Mutations in a minibinder directed at the exodeoxyribonuclease 7 small subunit

The target was the exodeoxyribonuclease 7 small subunit from Pseudomonadota.

Target sequence: MSADVKAMSFEDALRELEQVVGKLERGEVPLDDSIALYERGAKLKKRCEAKLKEAEEKVAKLTLDGDGQPTGTEPLDG

Starting binder sequence: NSVRLIKKQIRLQKKQINILFNLIPKKVEEKANDGDEEIEEEIEELKEQLRESRQQLREVREEIKAAQ

Computed backbone of the complex, before any changes:
């Protein structure tokens, strides 16, 4: 699969996680395929959490500068 | 002040991610247990939490823009 989760941006990982939920909500997926979607969702969640941890670290650095004022227009684009 | 808003945005996005993921196993359970009212109620509660989280994130993003 060329859509490797480890290379996804936060926005892409979140969008796909929402798509996984949407597929399951519509009921178009057999039970066995639903289990595969669950496993994919777990990887997407982990990716989102990793990107959010990166954002937390960037914000912590800004707080240490004391004088800097962050411009938070798109802090999680990644 | 902007730093505190960005921290709030991150916290809310963590919450949103957890809610979205928690819906997945509940939807799988729903397919396996047709008509179970307890599972249906849990799903509806998670969907309500998701709506609230999305609204809070919109508000925080607007506050960040206004504080530019």
């Amino acid at each position: 699969m060329s859509a490797d989760v480890k290379a996804m941006s936060f926005e892409d990982a979140l969008r796909e996680l929402e798509q996984v939920v949407g597929k399951l909500e519509r009921g178009e997926v057999p039970l066995d395929d639903s289990i595969a979607l669950y496993e994919r969702g777990a990887k997407l969640k982990k990716r989102c959490e990793a990107k959010l941890k990166e954002a937390e670290e960037k914000v912590a650095k800004l707080t240490l500068d004391g004088d800097g004022q962050p411009t938070g227009t798109e802090p999680l684009d990644g | 002040n902007s730093v505190r808003l960005i921290k709030k945005q991150i916290r809310l996005q963590k919450k949103q991610i957890n809610i979205l993921f928690n819906l997945i196993p509940k939807k799988v359970e729903e397919k396996a247990n047709d008509g179970d009212e307890e599972i249906e109620e849990e799903i509806e509660e998670l969907k309500e939490q998701l709506r609230e989280s999305r609204q809070q994130l919109r508000e925080v993003r607007e506050e960040i823009k206004a504080a530019q």

All structures and effects on binding were computed from a model's assessment of the predicted interface, and none was measured.

The first mutant had serine in place of the binder's Asn1, which made no stable target contact, and isoleucine in place of Lys31, a first-helix residue that touched target Leu31 and hydrogen-bonded to the target's Val29 backbone. With these mutations in place, the binder was predicted to outperform the starting design, and both were carried forward. Ile31 lost the hydrogen bond but stayed against target Leu31, Ser1 remained free, and binder Ile10 reached target Leu76. A better hydrophobic match at position 31 was a plausible cause, although neither mutation was tested alone.

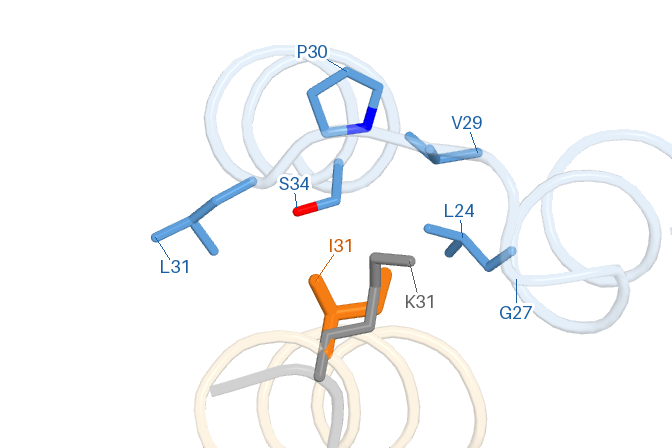
Isoleucine (new, orange) in place of binder Lys31 (old, gray), with target residues including Val29 and Leu31 in blue. The close-ups each come from a single predicted structure, whose polar contacts are dashed; the discussion ignores those that don't recur across predictions.

The next mutant had leucine in place of both Val3 and Ile10, and alanine in place of Ile64. Val3 had grazed target Val59, Thr63, Gly68 and Pro70, Ile10 had rested on target Ala55, Glu56 and Leu76, and Ile64, in the second helix, had no lasting contact. As for this combination, predicted binding ended up worse. Leu3 settled against target Val59 and Thr63, while Leu10 exchanged Leu76 for Val59. These contacts did not explain the decline.

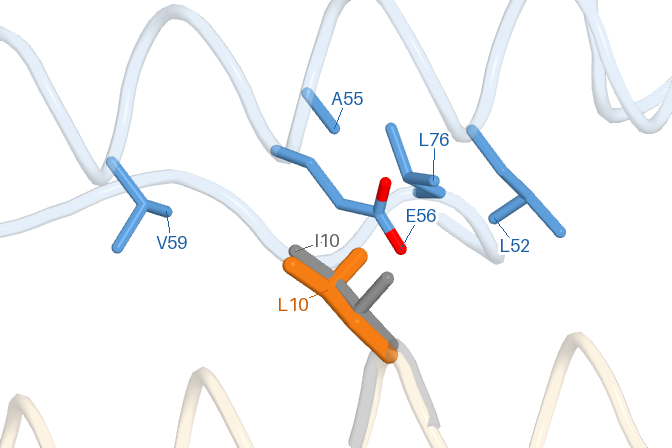
Leucine in place of binder Ile10, with target Ala55, Glu56, Val59 and Leu76.

Glutamine was then tried in place of Asn18, phenylalanine in place of Leu23 and lysine in place of Arg54. The old residues had, respectively, brushed target Lys45 and Glu49, leaned on target Val21 and formed a salt bridge with target Glu18. When these mutations were applied, binding was expected to weaken. Gln18 stayed peripheral, Phe23 additionally reached target Glu25, and Lys54 lost the bridge. The bulky ring or the lost charge pair might have contributed.

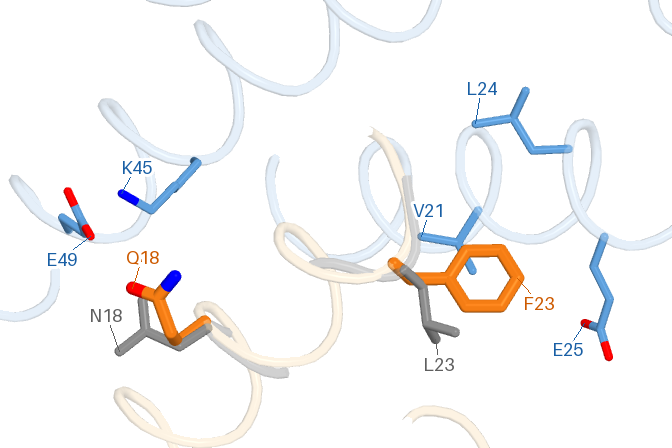
Phenylalanine and glutamine in place of binder Leu23 and Asn18, with target Val21, Glu25, Lys45 and Glu49.

Leucine in place of Ile10, the neighbor of target Ala55, Glu56 and Leu76, was next paired with glutamate in place of the noncontacting Asn22. In this variant, the binder's modelled hold on the target was weaker. Leu10 again traded target Leu76 for Val59, and Glu22 found no partner. Altered side-chain branching or the added negative charge could have been responsible.

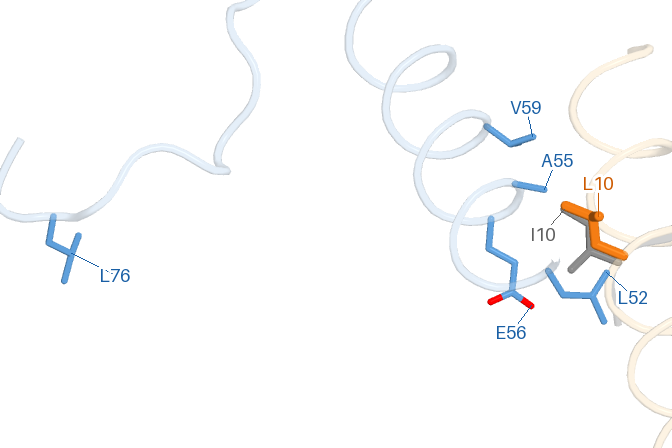
Leucine in place of binder Ile10, shown with target Leu52, Ala55, Glu56 and Val59.

Another mutant combined leucine in place of Ile10 with isoleucine in place of Val3, which lay loosely near target Val59, Thr63, Gly68 and Pro70. With this pair in place, the binder was predicted to roughly match the best design so far, and the pair was not kept. Ile3 met target Gly68, while Leu10 kept Ala55 and Glu56 without reaching Leu76 or Val59. Leucine thus seemed tolerable in some contexts, and the Leu76 contact dispensable.

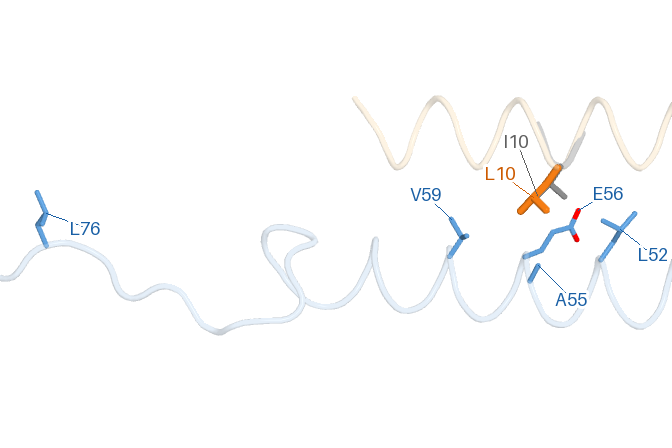
Leucine in place of binder Ile10, alongside target Ala55, Glu56 and Leu76.

Histidine was placed at the peripheral Val3, together with asparagine in place of Leu20 and phenylalanine in place of Ile24. Leu20 had covered target Leu17, Glu18 and Val21, and Ile24 had nestled among target Val20, Val21, Leu24 and Tyr38. As for this mutant, computed binding ended up far worse. The binder could not be placed reliably, so its new contacts were unknown. A polar amide and a large ring probably suited this hydrophobic surface poorly.

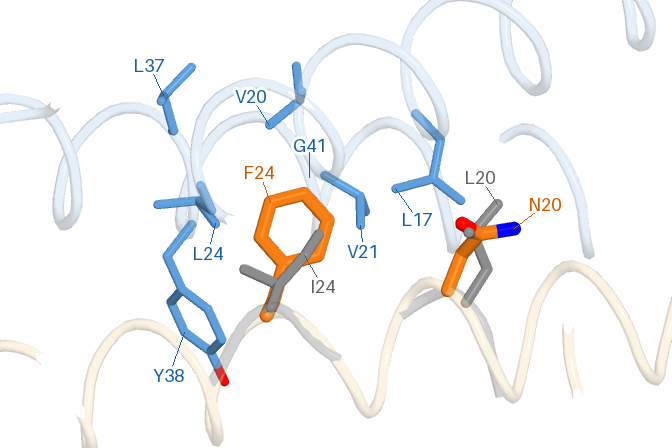
Phenylalanine and asparagine in place of binder Ile24 and Leu20, with target Leu17, Val21, Leu24 and Tyr38.

The next mutant carried glutamate in place of Lys27, which lay against target Leu24 and formed a salt bridge with Glu25, and lysine in place of Arg54, the partner of target Glu18. When both were applied, binding was expected to persist about unchanged, and neither was retained. Lys54 preserved its bridge this time. Glu27 still lay along target Leu24 and Glu25, despite the like charge. New contacts, including binder Val28 with target Leu24 and binder Lys47 with target Glu25, may have offset the repulsion.

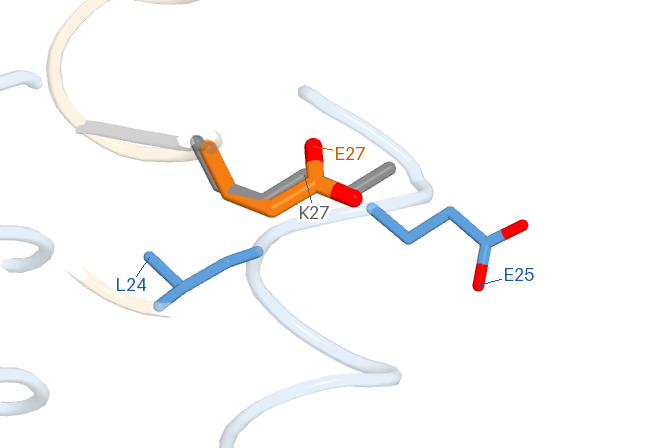
Glutamate in place of binder Lys27, with target Leu24 and Glu25.

Isoleucine in place of the lightly engaged Val3 was then combined with glycine in place of Gln13, which rested on target Phe10 and Leu52. In this variant, the predicted hold on the target was weaker. Ile3 made only glancing contacts, Gly13 scarcely reached target Leu52, and binder Ile10 left target Leu76. Glycine was the likelier cause, since it removes a packing side chain and tends to destabilize helices.

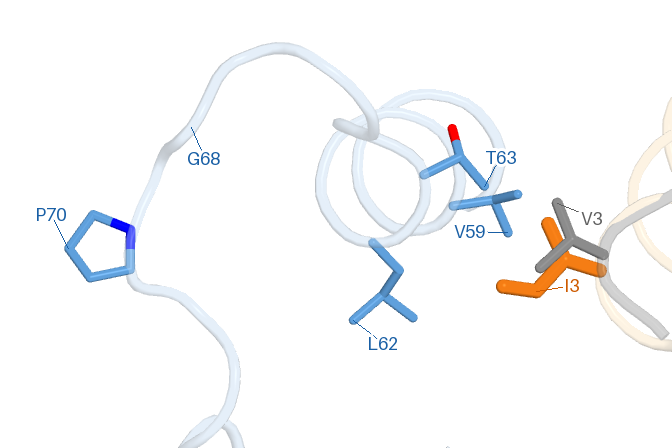
Isoleucine in place of binder Val3, with target Val59, Leu62 and Thr63.

Arginine was introduced in place of Gln9, which skimmed target Leu76, and glutamine in place of Arg54, which paired with target Glu18. With these in place, the binder was computed to be about level with the best design so far, which was left unchanged. Arg9 remained marginal and Gln54 made no stable contact, suggesting that the bridge to Glu18 was not essential.

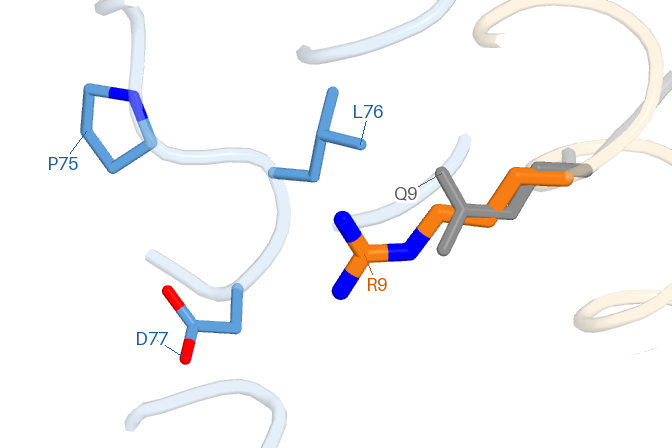
Arginine in place of binder Gln9, with target Pro75, Leu76 and Asp77.

Another mutant had glycine in place of both Ser2 and Arg54, and arginine in place of Ile24. Ser2 had touched target Pro70, Arg54 had bridged to target Glu18, and Ile24 had occupied the target's hydrophobic patch from Val20 to Tyr38. As for these mutations, predicted binding ended up much worse. No dependable arrangement of the complex emerged. Burying a charge at position 24 was the most likely problem, although the glycines could also have loosened the helices.

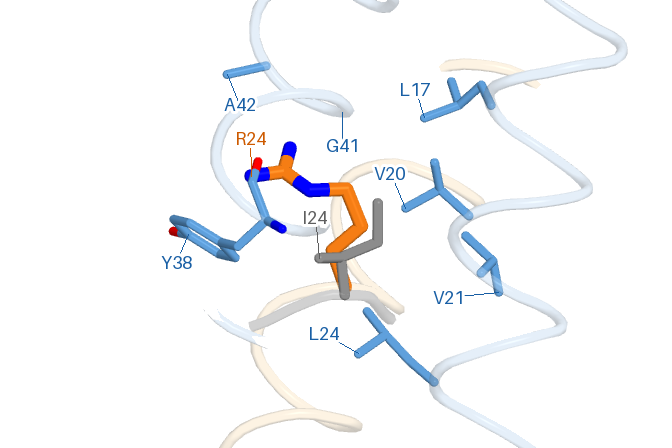
Arginine in place of binder Ile24, with target Val20, Val21, Leu24 and Tyr38.

Tyrosine was next put in place of Ile10, which contacted target Ala55, Glu56 and Leu76, with phenylalanine in place of the noncontacting Ile64. When this pair was applied, binding was predicted to weaken. Tyr10 added target Val59, Phe64 reached target Gly72 and Thr73, and binder Ile17 gained target Leu52. Broader contact therefore brought no benefit, perhaps because the aromatic rings strained the fit.

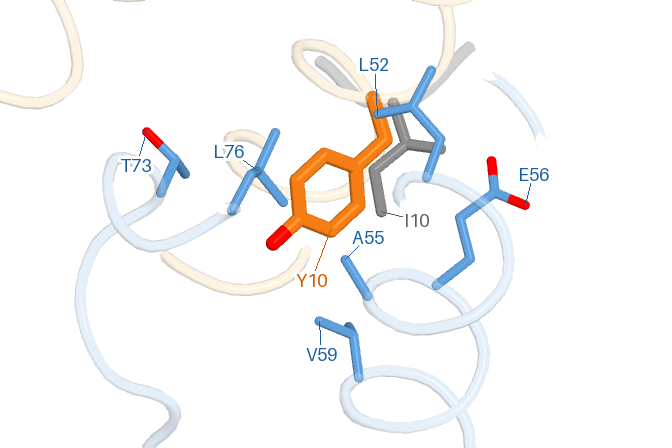
Tyrosine in place of binder Ile10, with target Ala55, Glu56, Val59 and Leu76.

The following mutant had glutamine in place of Ile24, seated on target Val20, Val21, Leu24 and Tyr38, and arginine in place of Lys27, beside target Leu24 and Glu25. In this variant, the modelled hold was far weaker. Gln24 lost both target valines and touched Gly41, while Arg27 replaced the salt bridge with a hydrogen bond to the Glu25 backbone. Like the earlier mutants at position 24, this pointed to a need for compact hydrophobic packing there, though none isolated the effect.

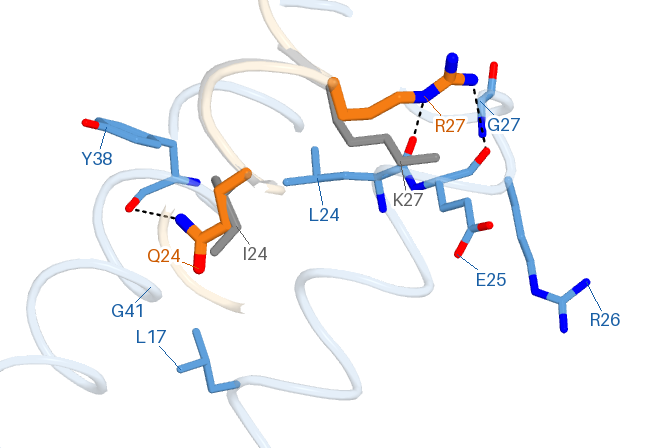
Glutamine and arginine in place of binder Ile24 and Lys27, with target Leu24, Glu25, Tyr38 and Gly41.

Glutamine in place of the free Ser1 was tested with tryptophan in place of Gln16, which grazed target Leu14, and methionine in place of Leu23, which touched target Val21. With all three in place, the binder was predicted to perform about as well as the best design so far, and they were not adopted. Trp16 lay against target Leu14 and Met23 added Glu25. Losses elsewhere, including the bridge from binder Arg54 to target Glu18, may have cancelled these gains.

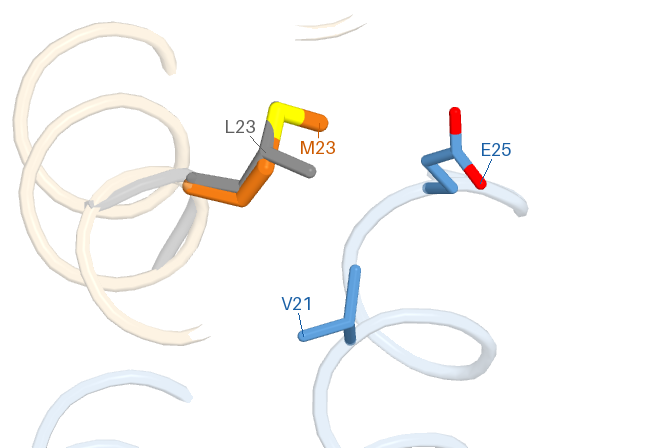
Methionine in place of binder Leu23, with target Val21 and Glu25.

Histidine was then tried in place of Asn18, on the fringe of target Lys45 and Glu49, with tyrosine in place of Leu20, which covered target Leu17, Glu18 and Val21. As for this pair, computed binding ended up far worse. His18 only brushed target Glu49, whereas Tyr20 kept the leucine's contacts, added target Leu14 and hydrogen-bonded to Glu18. The contacts did not account for the drop, though tyrosine may have been too large or polar for the site.

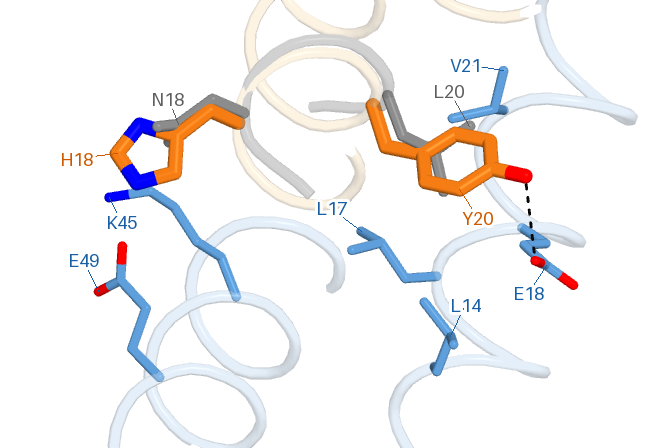
Tyrosine and histidine in place of binder Leu20 and Asn18, with target Leu14, Leu17, Glu18, Val21 and Glu49.

Another mutant had asparagine in place of Gln9, loosely adjoining target Leu76, and valine in place of Lys27, which engaged target Leu24 and Glu25. When these were applied, binding was expected to weaken greatly. Asn9 stayed marginal, and Val27 kept both neighbors without the salt bridge. Because glutamate had been tolerated at position 27, lost positive charge seemed an insufficient explanation; valine's short, branched side chain and lower helix propensity may have mattered more.

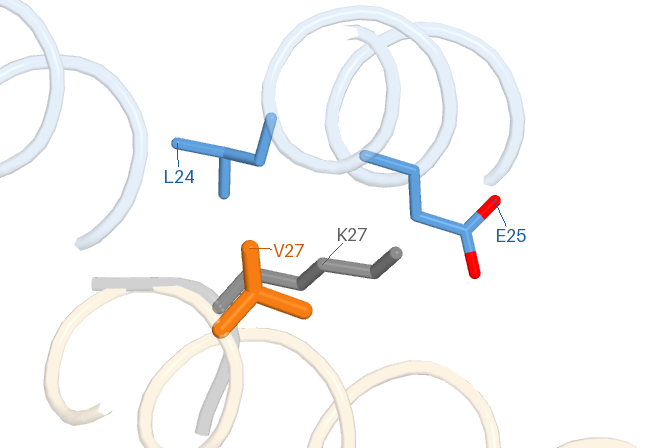
Valine in place of binder Lys27, with target Leu24 and Glu25.

Methionine in place of the free Ser1 was combined with alanine in place of Phe21 and lysine in place of Ile31. Phe21 had spanned target Tyr38, Gly41, Ala42 and Lys45, and Ile31 had touched target Leu31. In this variant, the predicted hold on the target was weaker. Ala21 reached only target Lys45, and Lys31 left target Leu31 for Val29, restoring the backbone hydrogen bond. Lost nonpolar packing at either position could have explained the result.

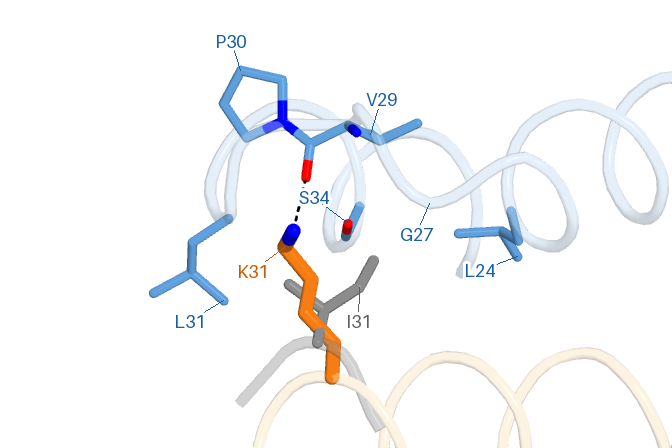
Lysine in place of binder Ile31, with target Val29, Pro30 and Leu31.

The next mutant had glutamine in place of Lys7 and valine in place of both Ile17 and Pro25. Lys7 had touched target Val59, Ile17 had met target Phe10, Leu17, Lys45 and Cys48, and Pro25 had rested on target Tyr38. With these mutations in place, the binder was predicted to outperform the best design so far, and all three were kept. Gln7 and Val25 retained their predecessors' partners, while Val17 lost target Leu17 and Ile10 lost target Leu76. Contacts alone did not explain the gain. Removing a proline may have steadied the first helix, but that mutation was not tested separately.

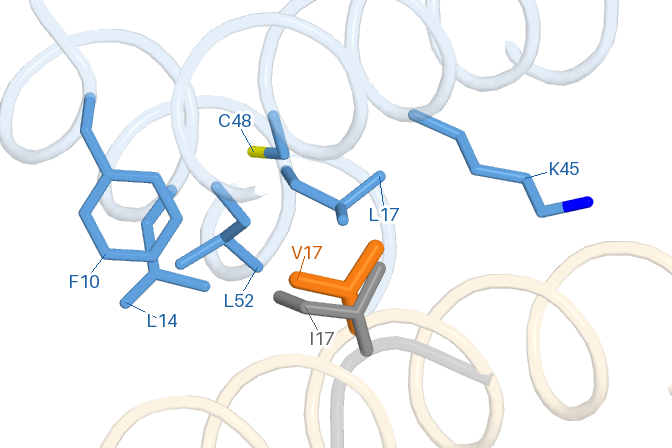
Valine in place of binder Ile17, with target Phe10, Leu17, Lys45 and Cys48.

This mutant was the best design overall. It differed from the start by Ser1, Gln7, Val17, Val25 and Ile31, had a confidently modelled interface and was predicted to bind better than the starting design.

Final binder sequence: SSVRLIQKQIRLQKKQVNILFNLIVKKVEEIANDGDEEIEEEIEELKEQLRESRQQLREVREEIKAAQ

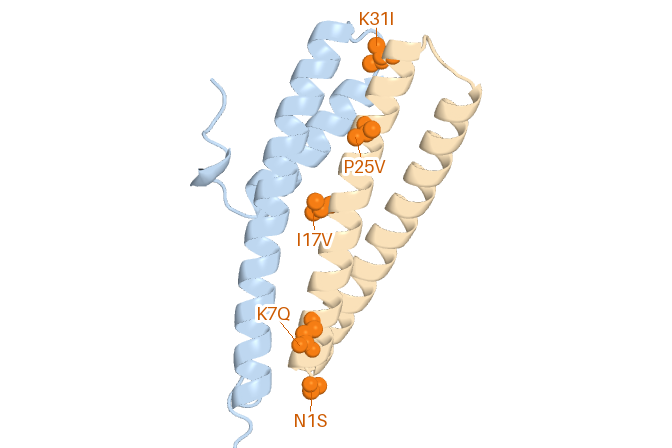
The whole final complex, with the target pale blue, the binder pale orange and side chains that differ from the start as orange spheres.

Taken together, the predictions favored a largely hydrophobic face on the binder's first helix, although every assignment was inferred from combined mutations. At its center were medium-sized aliphatic residues, Leu20 against target Leu17 and Val21, and Ile24 against target Val20, Val21, Leu24 and Tyr38. The favored design also had an aromatic Phe21 over target Gly41 and Ala42, branched nonpolar residues at positions 10, 17, 25, 28 and 31, and a side chain at 13 long enough to reach target Phe10 and Leu52. Salt bridges from binder Lys14 and Lys47 to target Glu56 and Glu25 persisted but were never probed, whereas those from binder positions 27 and 54 appeared dispensable. The predictions argued most strongly against polar or aromatic replacements at binder positions 20 and 24, a charge at 24 and valine at 27, and less strongly against trimming the side chains at 13 and 21 or adding aromatic bulk at 10 and 64.